# Mutating a minibinder against a Klebsiella gas vesicle protein

Our target is a gas vesicle protein from Klebsiella: MDSKVEMQPVIARKLRDKDIGHYVDMANVADAGAYITIFTKCGVITGKIISGKKYYESIEKSYSTYQQGTYGAITYQYFQNAKKNYTEEADWVEDEGASYPLNFMHLEDVSIMVGTGEWRGFSNGLLRIKIEEIDGYMLGKAQG

We start from this minibinder: GVKYTEKDVRRARRRIKRMLRIFNIDLPLEVLSMSESKLDSGEKAIKVDINLGGELGIAKITLSGYVKSIKTKDFTIWLDEKTKELYKKIH

Co-folded model of the target and the binder:
């Protein structure tokens, strides 16, 4: 009879991934959307969590009317293919427990804190960020 | 009529199971049937009849694959479309 070996030590980066993964999962599964403020080594970012599907649907719109064979049409096809990782058409859904890629968080309505302490928004402020690059978070939209 | 393949059933099952796991519900899940439906908003949806831990239930999934609600006699999970927040109510 084997005794259970306790897992040690605590790895702080893995703990943060699970929290963020939860919010990302809600967006991908249900189209839930929550405002979040994230702290990264490159700065502080605030925005609304969206699904990967919604992210690619939003970003691909700028490329949907380009003529075949152009850079724009090739880019559109790329986004169409990338979107498949977040839709019911993805064969990766067969892998148990890995319904969606959870390495990334997608945001809309993005603002960043600039060097003066002010928030700067963007037209079509969309962001894709690696979850592992998030050092900390608070739920809610930062004041600006 | 819409015909649902076994692949469609497996996809629906996985998506519903993922939603249940978000709410820490780990009960045996079986898809009993799938049919055309609509959300309260009028948006086209798929009604998925389920057995969850021995209880009958209904899930609603959009054509794009979002799980919008799961209801059994014991609870209801749903997305509030105005706030984009998920809720669970115990009956």
């Amino acid at each position: 009879m084997d005794s259970k070996v306790e897992m040690q030590p605590v790895i702080a980066r893995k703990l943060r991934d699970k929290d963020i993964g939860h919010y990302v999962d809600m967006a991908n599964v249900a189209d839930a959307g929550a405002y979040i403020t994230i702290f990264t080594k490159c700065g502080v970012i605030t925005g609304k969590i969206i699904s990967g599907k919604k992210y690619y649907e939003s970003i691909e719109k700028s490329y949907s009317t380009y003529q075949q064979g152009t850079y724009g049409a090739i880019t559109y096809q790329y986004f169409q293919n990338a979107k498949k990782n977040y839709t019911e058409e993805a064969d990766w859904v067969e892998d148990e427990g890995a319904s969606y890629p959870l390495n990334f968080m997608h945001l809309e309505d993005v603002s960043i804190m600039v060097g003066t302490g002010e928030w700067r928004g963007f037209s079509n402020g969309l962001l894709r960020i690696k979850i592992e690059e998030i050092d900390g978070y608070m739920l809610g939209k930062a004041q600006g | 009529g819409v015909k649902y393949t076994e692949k469609d059933v497996r996809r629906a099952r996985r998506r519903i199971k993922r939603m249940l796991r978000i709410f820490n519900i780990d009960l045996p899940l079986e898809v009993l049937s799938m049919s055309e439906s609509k959300l309260d908003s009028g948006e086209k949806a798929i009604k998925v009849d389920i057995n969850l831990g021995g209880e009958l239930g209904i899930a609603k999934i959009t054509l794009s694959g979002y799980v919008k609600s799961i209801k059994t006699k014991d609870f209801t999970i749903w997305l509030d479309e105005k706030t984009k927040e998920l809720y669970k109510k115990i009956h």

All the structures and outcomes here come from computation, and none has been measured in the lab.

## Helix 1 and the binder's strands

Our first trial, K7A+R15H+I22R, is predicted to bind much more weakly than the start. In binder helix 1, K7 has no steady partner, R15 hydrogen-bonds to the backbone of target T87, and I22 rests against target D25, M26 and V29. The variant cannot be placed reliably, perhaps because arginine suits that largely nonpolar patch poorly.

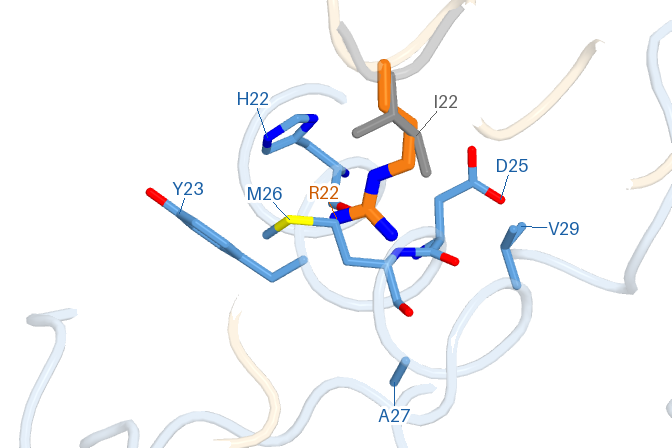
I22R near target D25, M26 and V29, with the old side chain gray, the new one orange and target residues blue. Each close-up shows one of several predicted models, with close polar atoms joined by dashes; the description keeps to bonds found in a majority of the models.

With R14S+K68E, predicted affinity decreases sharply. Binder R14 lies against target E94, while binder K68 hydrogen-bonds to the backbone of target A30 and pairs with D31. We get no dependable model of the variant, but a glutamate beside that aspartate would plausibly be repelled.

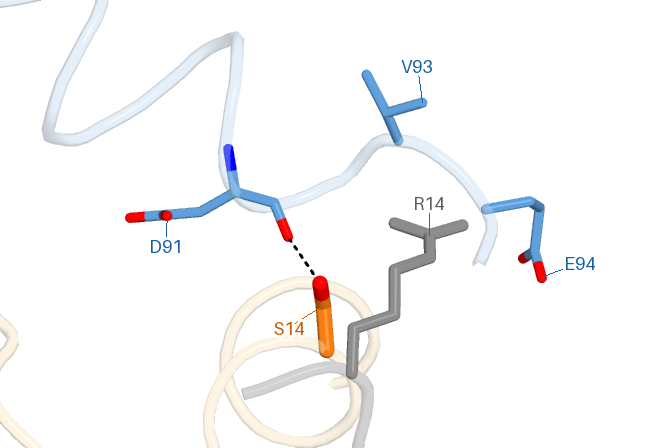
R14S beside target D91, V93 and E94.

Next, R21S+L79N is predicted to be strongly deleterious. Binder R21 only grazes target G97, whereas L79, on binder strand 5, leans on target D31 and A32. A polar amide may sit badly there, though without a credible complex we cannot separate the mutations.

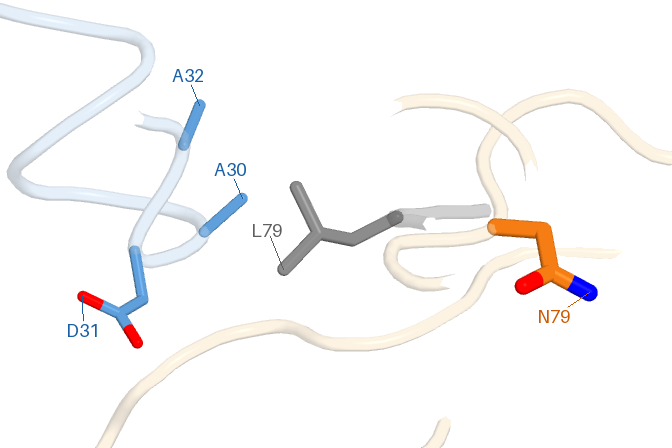
L79N with target A30, D31 and A32.

G65Y+L79I also brings a large decrease in predicted affinity. Isoleucine keeps binder position 79 nonpolar, but tyrosine adds a ring where the binder's loop residue G65 just brushes target V29. The new arrangement is uncertain; the loop may need glycine's small size or flexibility. The start remains the current lead.

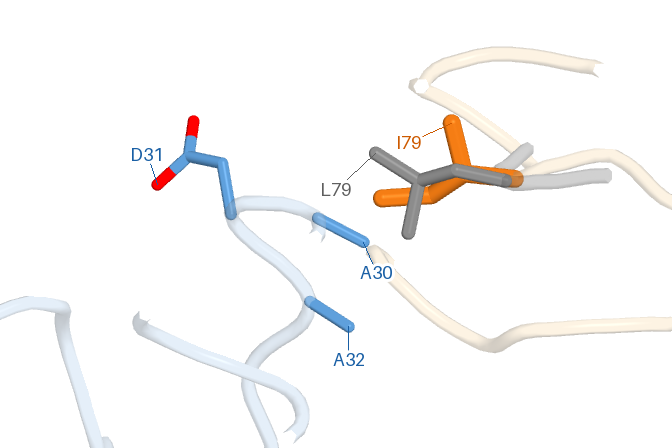
L79I with target A30, D31 and A32.

## Helix 1 and the target's V29 and Y100

Now take R11N+R18I, which is predicted to bind more tightly and becomes the current lead. Binder N11 stays against target E88 and adds a hydrogen bond to its backbone. Binder I18 gives up arginine's salt bridge to target D25, but keeps V29 and reaches Y100, both natural partners for a branched hydrocarbon.

Elsewhere, binder R14 meets target W92 and binder S64 gains a backbone hydrogen bond to target K53, while binder K68 loses its salt bridge. Either mutation, or both, could account for the gain.

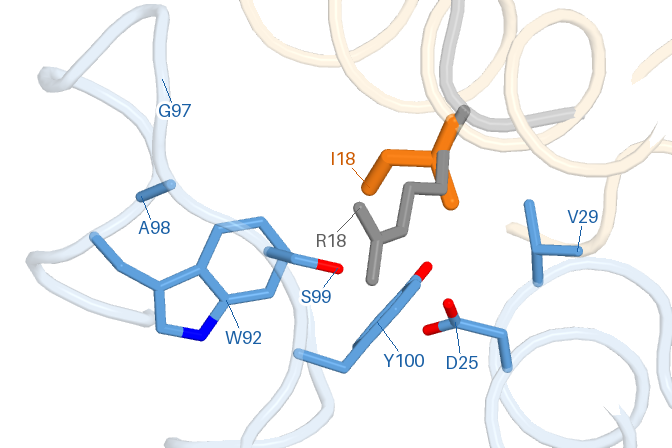
R18I among target D25, V29 and Y100.

On this background, N11V+M19H is predicted to bind far more weakly. Valine lacks the amide that lets binder N11 bond to the backbone of target E88, and histidine puts a polar ring where binder M19 covers target V29. Either could hurt, but no reliable structure emerges to tell us.

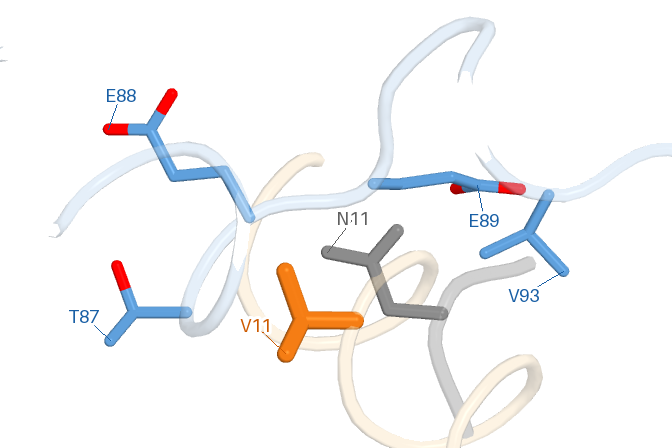
N11V beside target T87, E88 and E89.

## The binder's loop at 64–67 and helix 1

For S64P+K68L, predicted affinity falls steeply. Binder S64 makes a backbone hydrogen bond to target K53, and binder K68 bonds to the backbone of target A30. The variant's placement is unresolved, but proline could distort the loop, and leucine's side chain cannot donate a hydrogen bond.

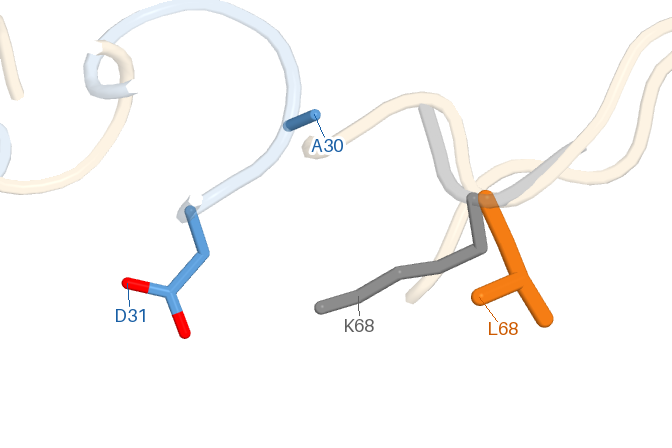
K68L next to target A30 and D31.

R14Y+E30K+K82N is predicted to be deleterious. In the current lead, binder R14 touches target W92 and V93 and hydrogen-bonds to the backbones of V93 and D95. Tyrosine lies against target V93 and A98 without those bonds, and binder S64 loses its bond too. Binder positions 30 and 82 have no steady contact before or after, so the lost bonds are a plausible cause.

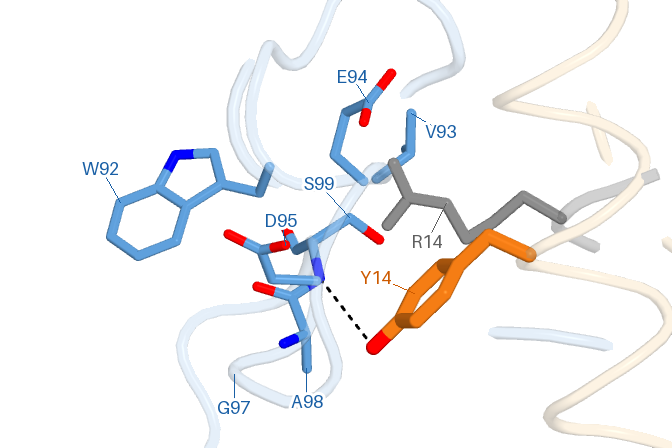
R14Y among target W92, V93, D95 and A98.

The next trial, S64A+Y66L+K68N, is predicted to bind much more weakly. Binder L66 still touches target A30 and D31, but lacks tyrosine's hydrogen bond to S51. Binder A64 loses the bond to target K53, and binder N68 has no lasting contact. Binder K84 also loses its salt bridge to target D31 and its backbone bond to G33. A little added packing elsewhere apparently cannot replace this polar network.

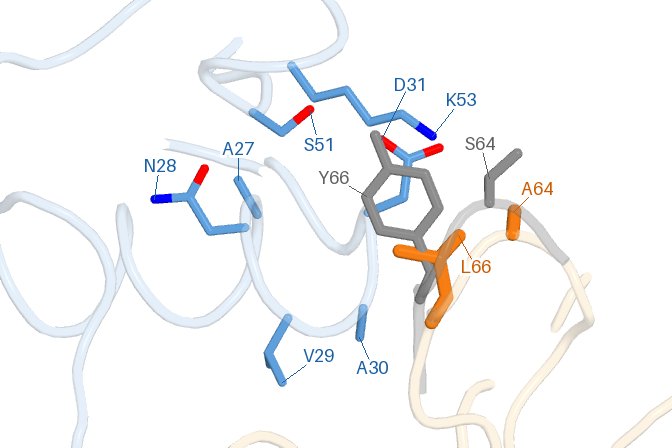
Y66L and S64A near target A30, D31, S51 and K53.

## The middle of helix 1

R14Y+I18K+M19W greatly decreases predicted affinity. It removes binder R14's backbone-binding side chain, puts a charge where binder I18 meets target V29 and Y100, and enlarges binder M19 beside that same valine. Buried charge and crowding are reasonable suspects, though we have no trustworthy complex to inspect.

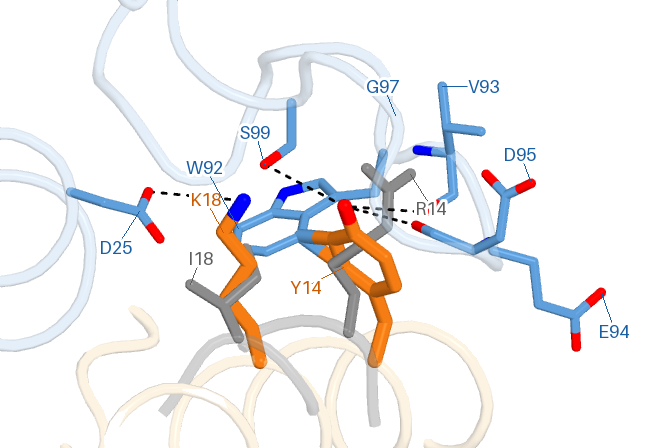
R14Y and I18K near target D25, W92, V93 and D95.

R15M+G65V is predicted to be highly deleterious as well. Methionine cannot reproduce binder R15's salt bridge to target E88 and is a poor substitute in its hydrogen bond to Y100. Binder G65 skims target V29, E88 and Y100, so valine may not fit. The geometry is uncertain, but that reading agrees with the G65Y trial.

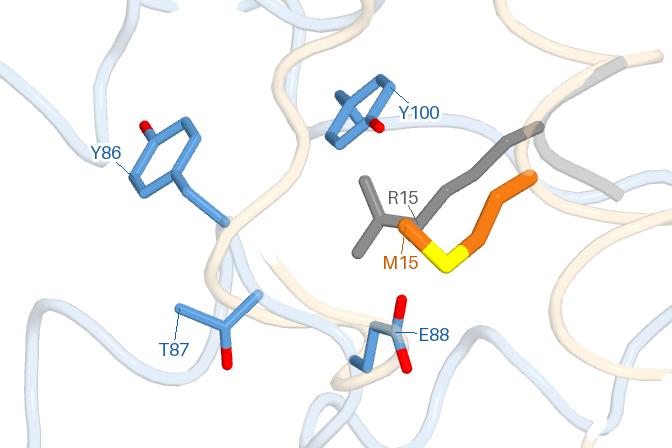
R15M beside target T87, E88 and Y100.

With R13E+M19I+L86F, the design is again predicted to bind far more weakly. Binder R13 has no steady contact, binder M19 covers target V29, and binder L86 sits against target M26 and A30. The latter replacements stay hydrophobic, so shape may matter here, although no convincing bound model is available to confirm it.

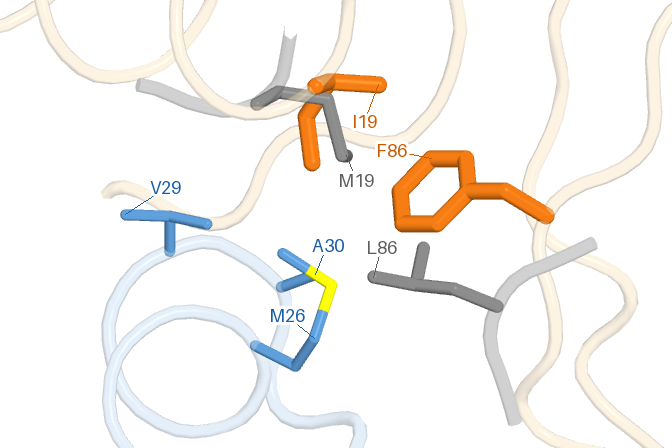
L86F and M19I with target M26, V29 and A30.

Then comes R14Y+R15A+L79V: predicted affinity increases, and all three mutations enter the current lead. Binder Y14 now lies along target E89, A98, S99 and Y100, hydrogen-bonding to the S99 backbone. Binder A15 gives up arginine's bonds and, like V79, hardly reaches the target. Binder K7 takes up a salt bridge with target E88 and binder N11 bonds to the backbone of target E89, while binder K84 lets go of target G33.

Notice that R14Y has already appeared in variants with lower predicted affinity. Perhaps shrinking binder residue 15 lets the target loop settle around the ring, but no trial isolates that effect.

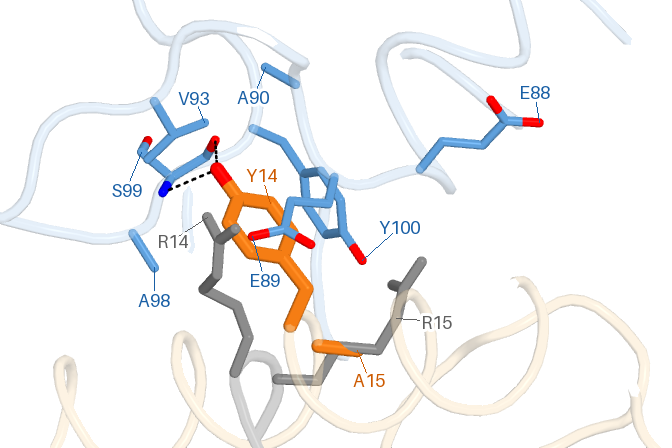
R14Y and R15A among target E88, E89, A98, S99 and Y100.

## Around the target's A98 and K53

K17R+S64A is predicted to be neutral, so the current lead stays. Arginine at binder position 17 touches target A98 just as lysine does. Binder A64 loses the backbone bond to target K53, which suggests that this bond is dispensable and that the earlier S64A+Y66L+K68N result owes more to its other mutations.

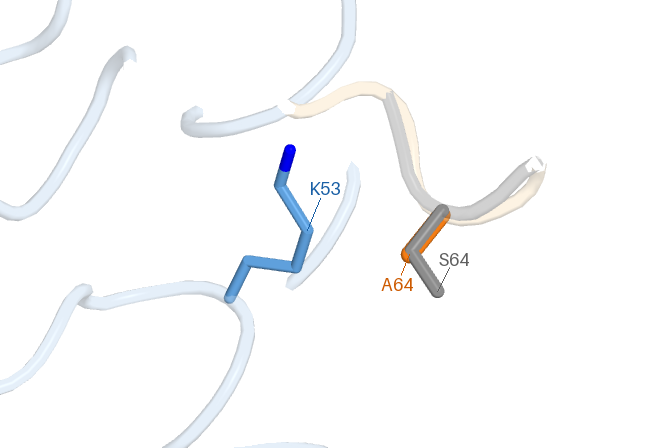
S64A beside target K53.

N11R+Y14R+I18L is predicted to bind more weakly. Binder R11 loses the bond to the backbone of target E89. Binder R14 trades tyrosine's broad packing for bonds to the backbones of target D95, E96 and A98, while binder L18 keeps target V29 and Y100. Salt bridges from binder K7 to target E88 and binder R21 to target D25 also disappear. The new bonds seem not to cover these losses.

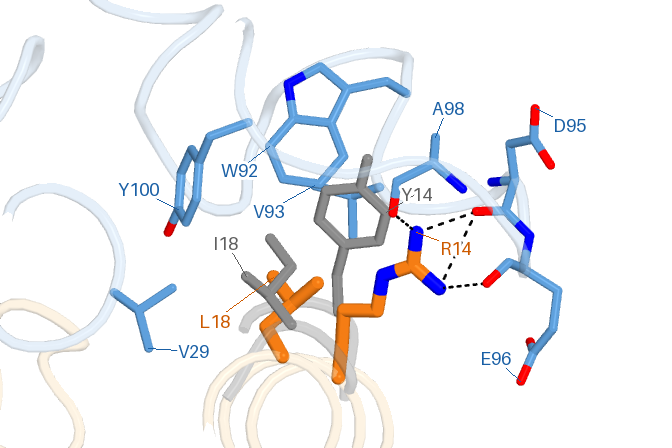
Y14R and I18L among target V29, D95, E96, A98 and Y100.

## The target's M26 to D31 stretch

Predicted affinity drops a long way with N11Q+M19Y+L86Q. Glutamine lengthens the binder's reach at target E88 and E89, tyrosine adds bulk against target V29, and binder Q86 brings a polar group to target M26. The variant has no well-defined placement, leaving each mutation a possible cause.

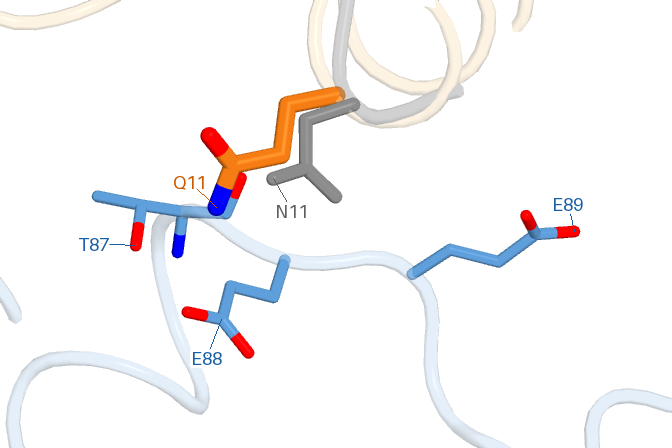
N11Q near target T87, E88 and E89.

I22L+Y66E is predicted to be severely deleterious. Leucine reshapes the binder's contact with target D25 and M26, and glutamate replaces the ring that covers target A30 and D31 and bonds to S51. Lost packing and repulsion from target D31 are plausible, though the complex is too uncertain to show either.

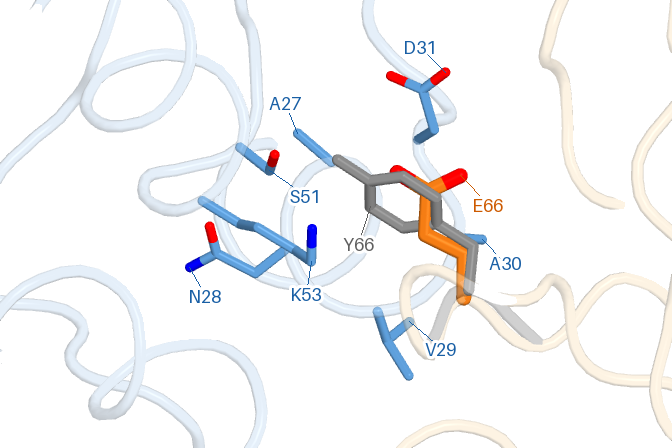
Y66E beside target A30, D31 and S51.

## The whole interface

Our best design carries R11N+R14Y+R15A+R18I+L79V and is predicted to bind far more tightly than the start, with a confidently modelled interface.

Here is its sequence: GVKYTEKDVRNARYAIKIMLRIFNIDLPLEVLSMSESKLDSGEKAIKVDINLGGELGIAKITLSGYVKSIKTKDFTIWVDEKTKELYKKIH

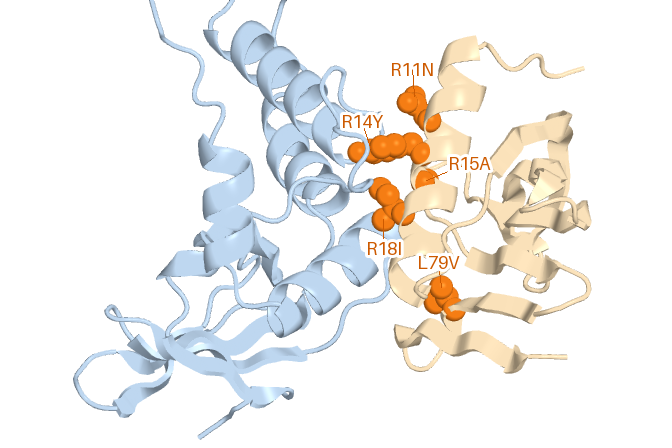
The final complex, with the target pale blue, the binder pale orange and side chains that differ from the start as orange spheres.

So what does this target want? The predictions favor nonpolar cover for target M26 and V29, supplied by binder I18, M19, I22, V67 and L86, with V67 also bonding backbone to backbone. Along target E88 to Y100, they favor a binder with a short amide at 11, tyrosine at 14 together with a small residue at 15, and an aliphatic side chain at 18.

Around that core, they favor keeping binder Y66 for target S51 and binder K68 for the backbone of target A30. Positive charges suit the acidic rim, where binder K7, R21 and K84 pair with target E88, D25 and D31, respectively.

The warnings are tentative, because every trial combines mutations. The predictions disfavor acidic side chains facing target D31 and, on the binder, charges at 18 or 22, anything larger than glycine at 65, proline at 64, and the replacements tried for M19 and L86.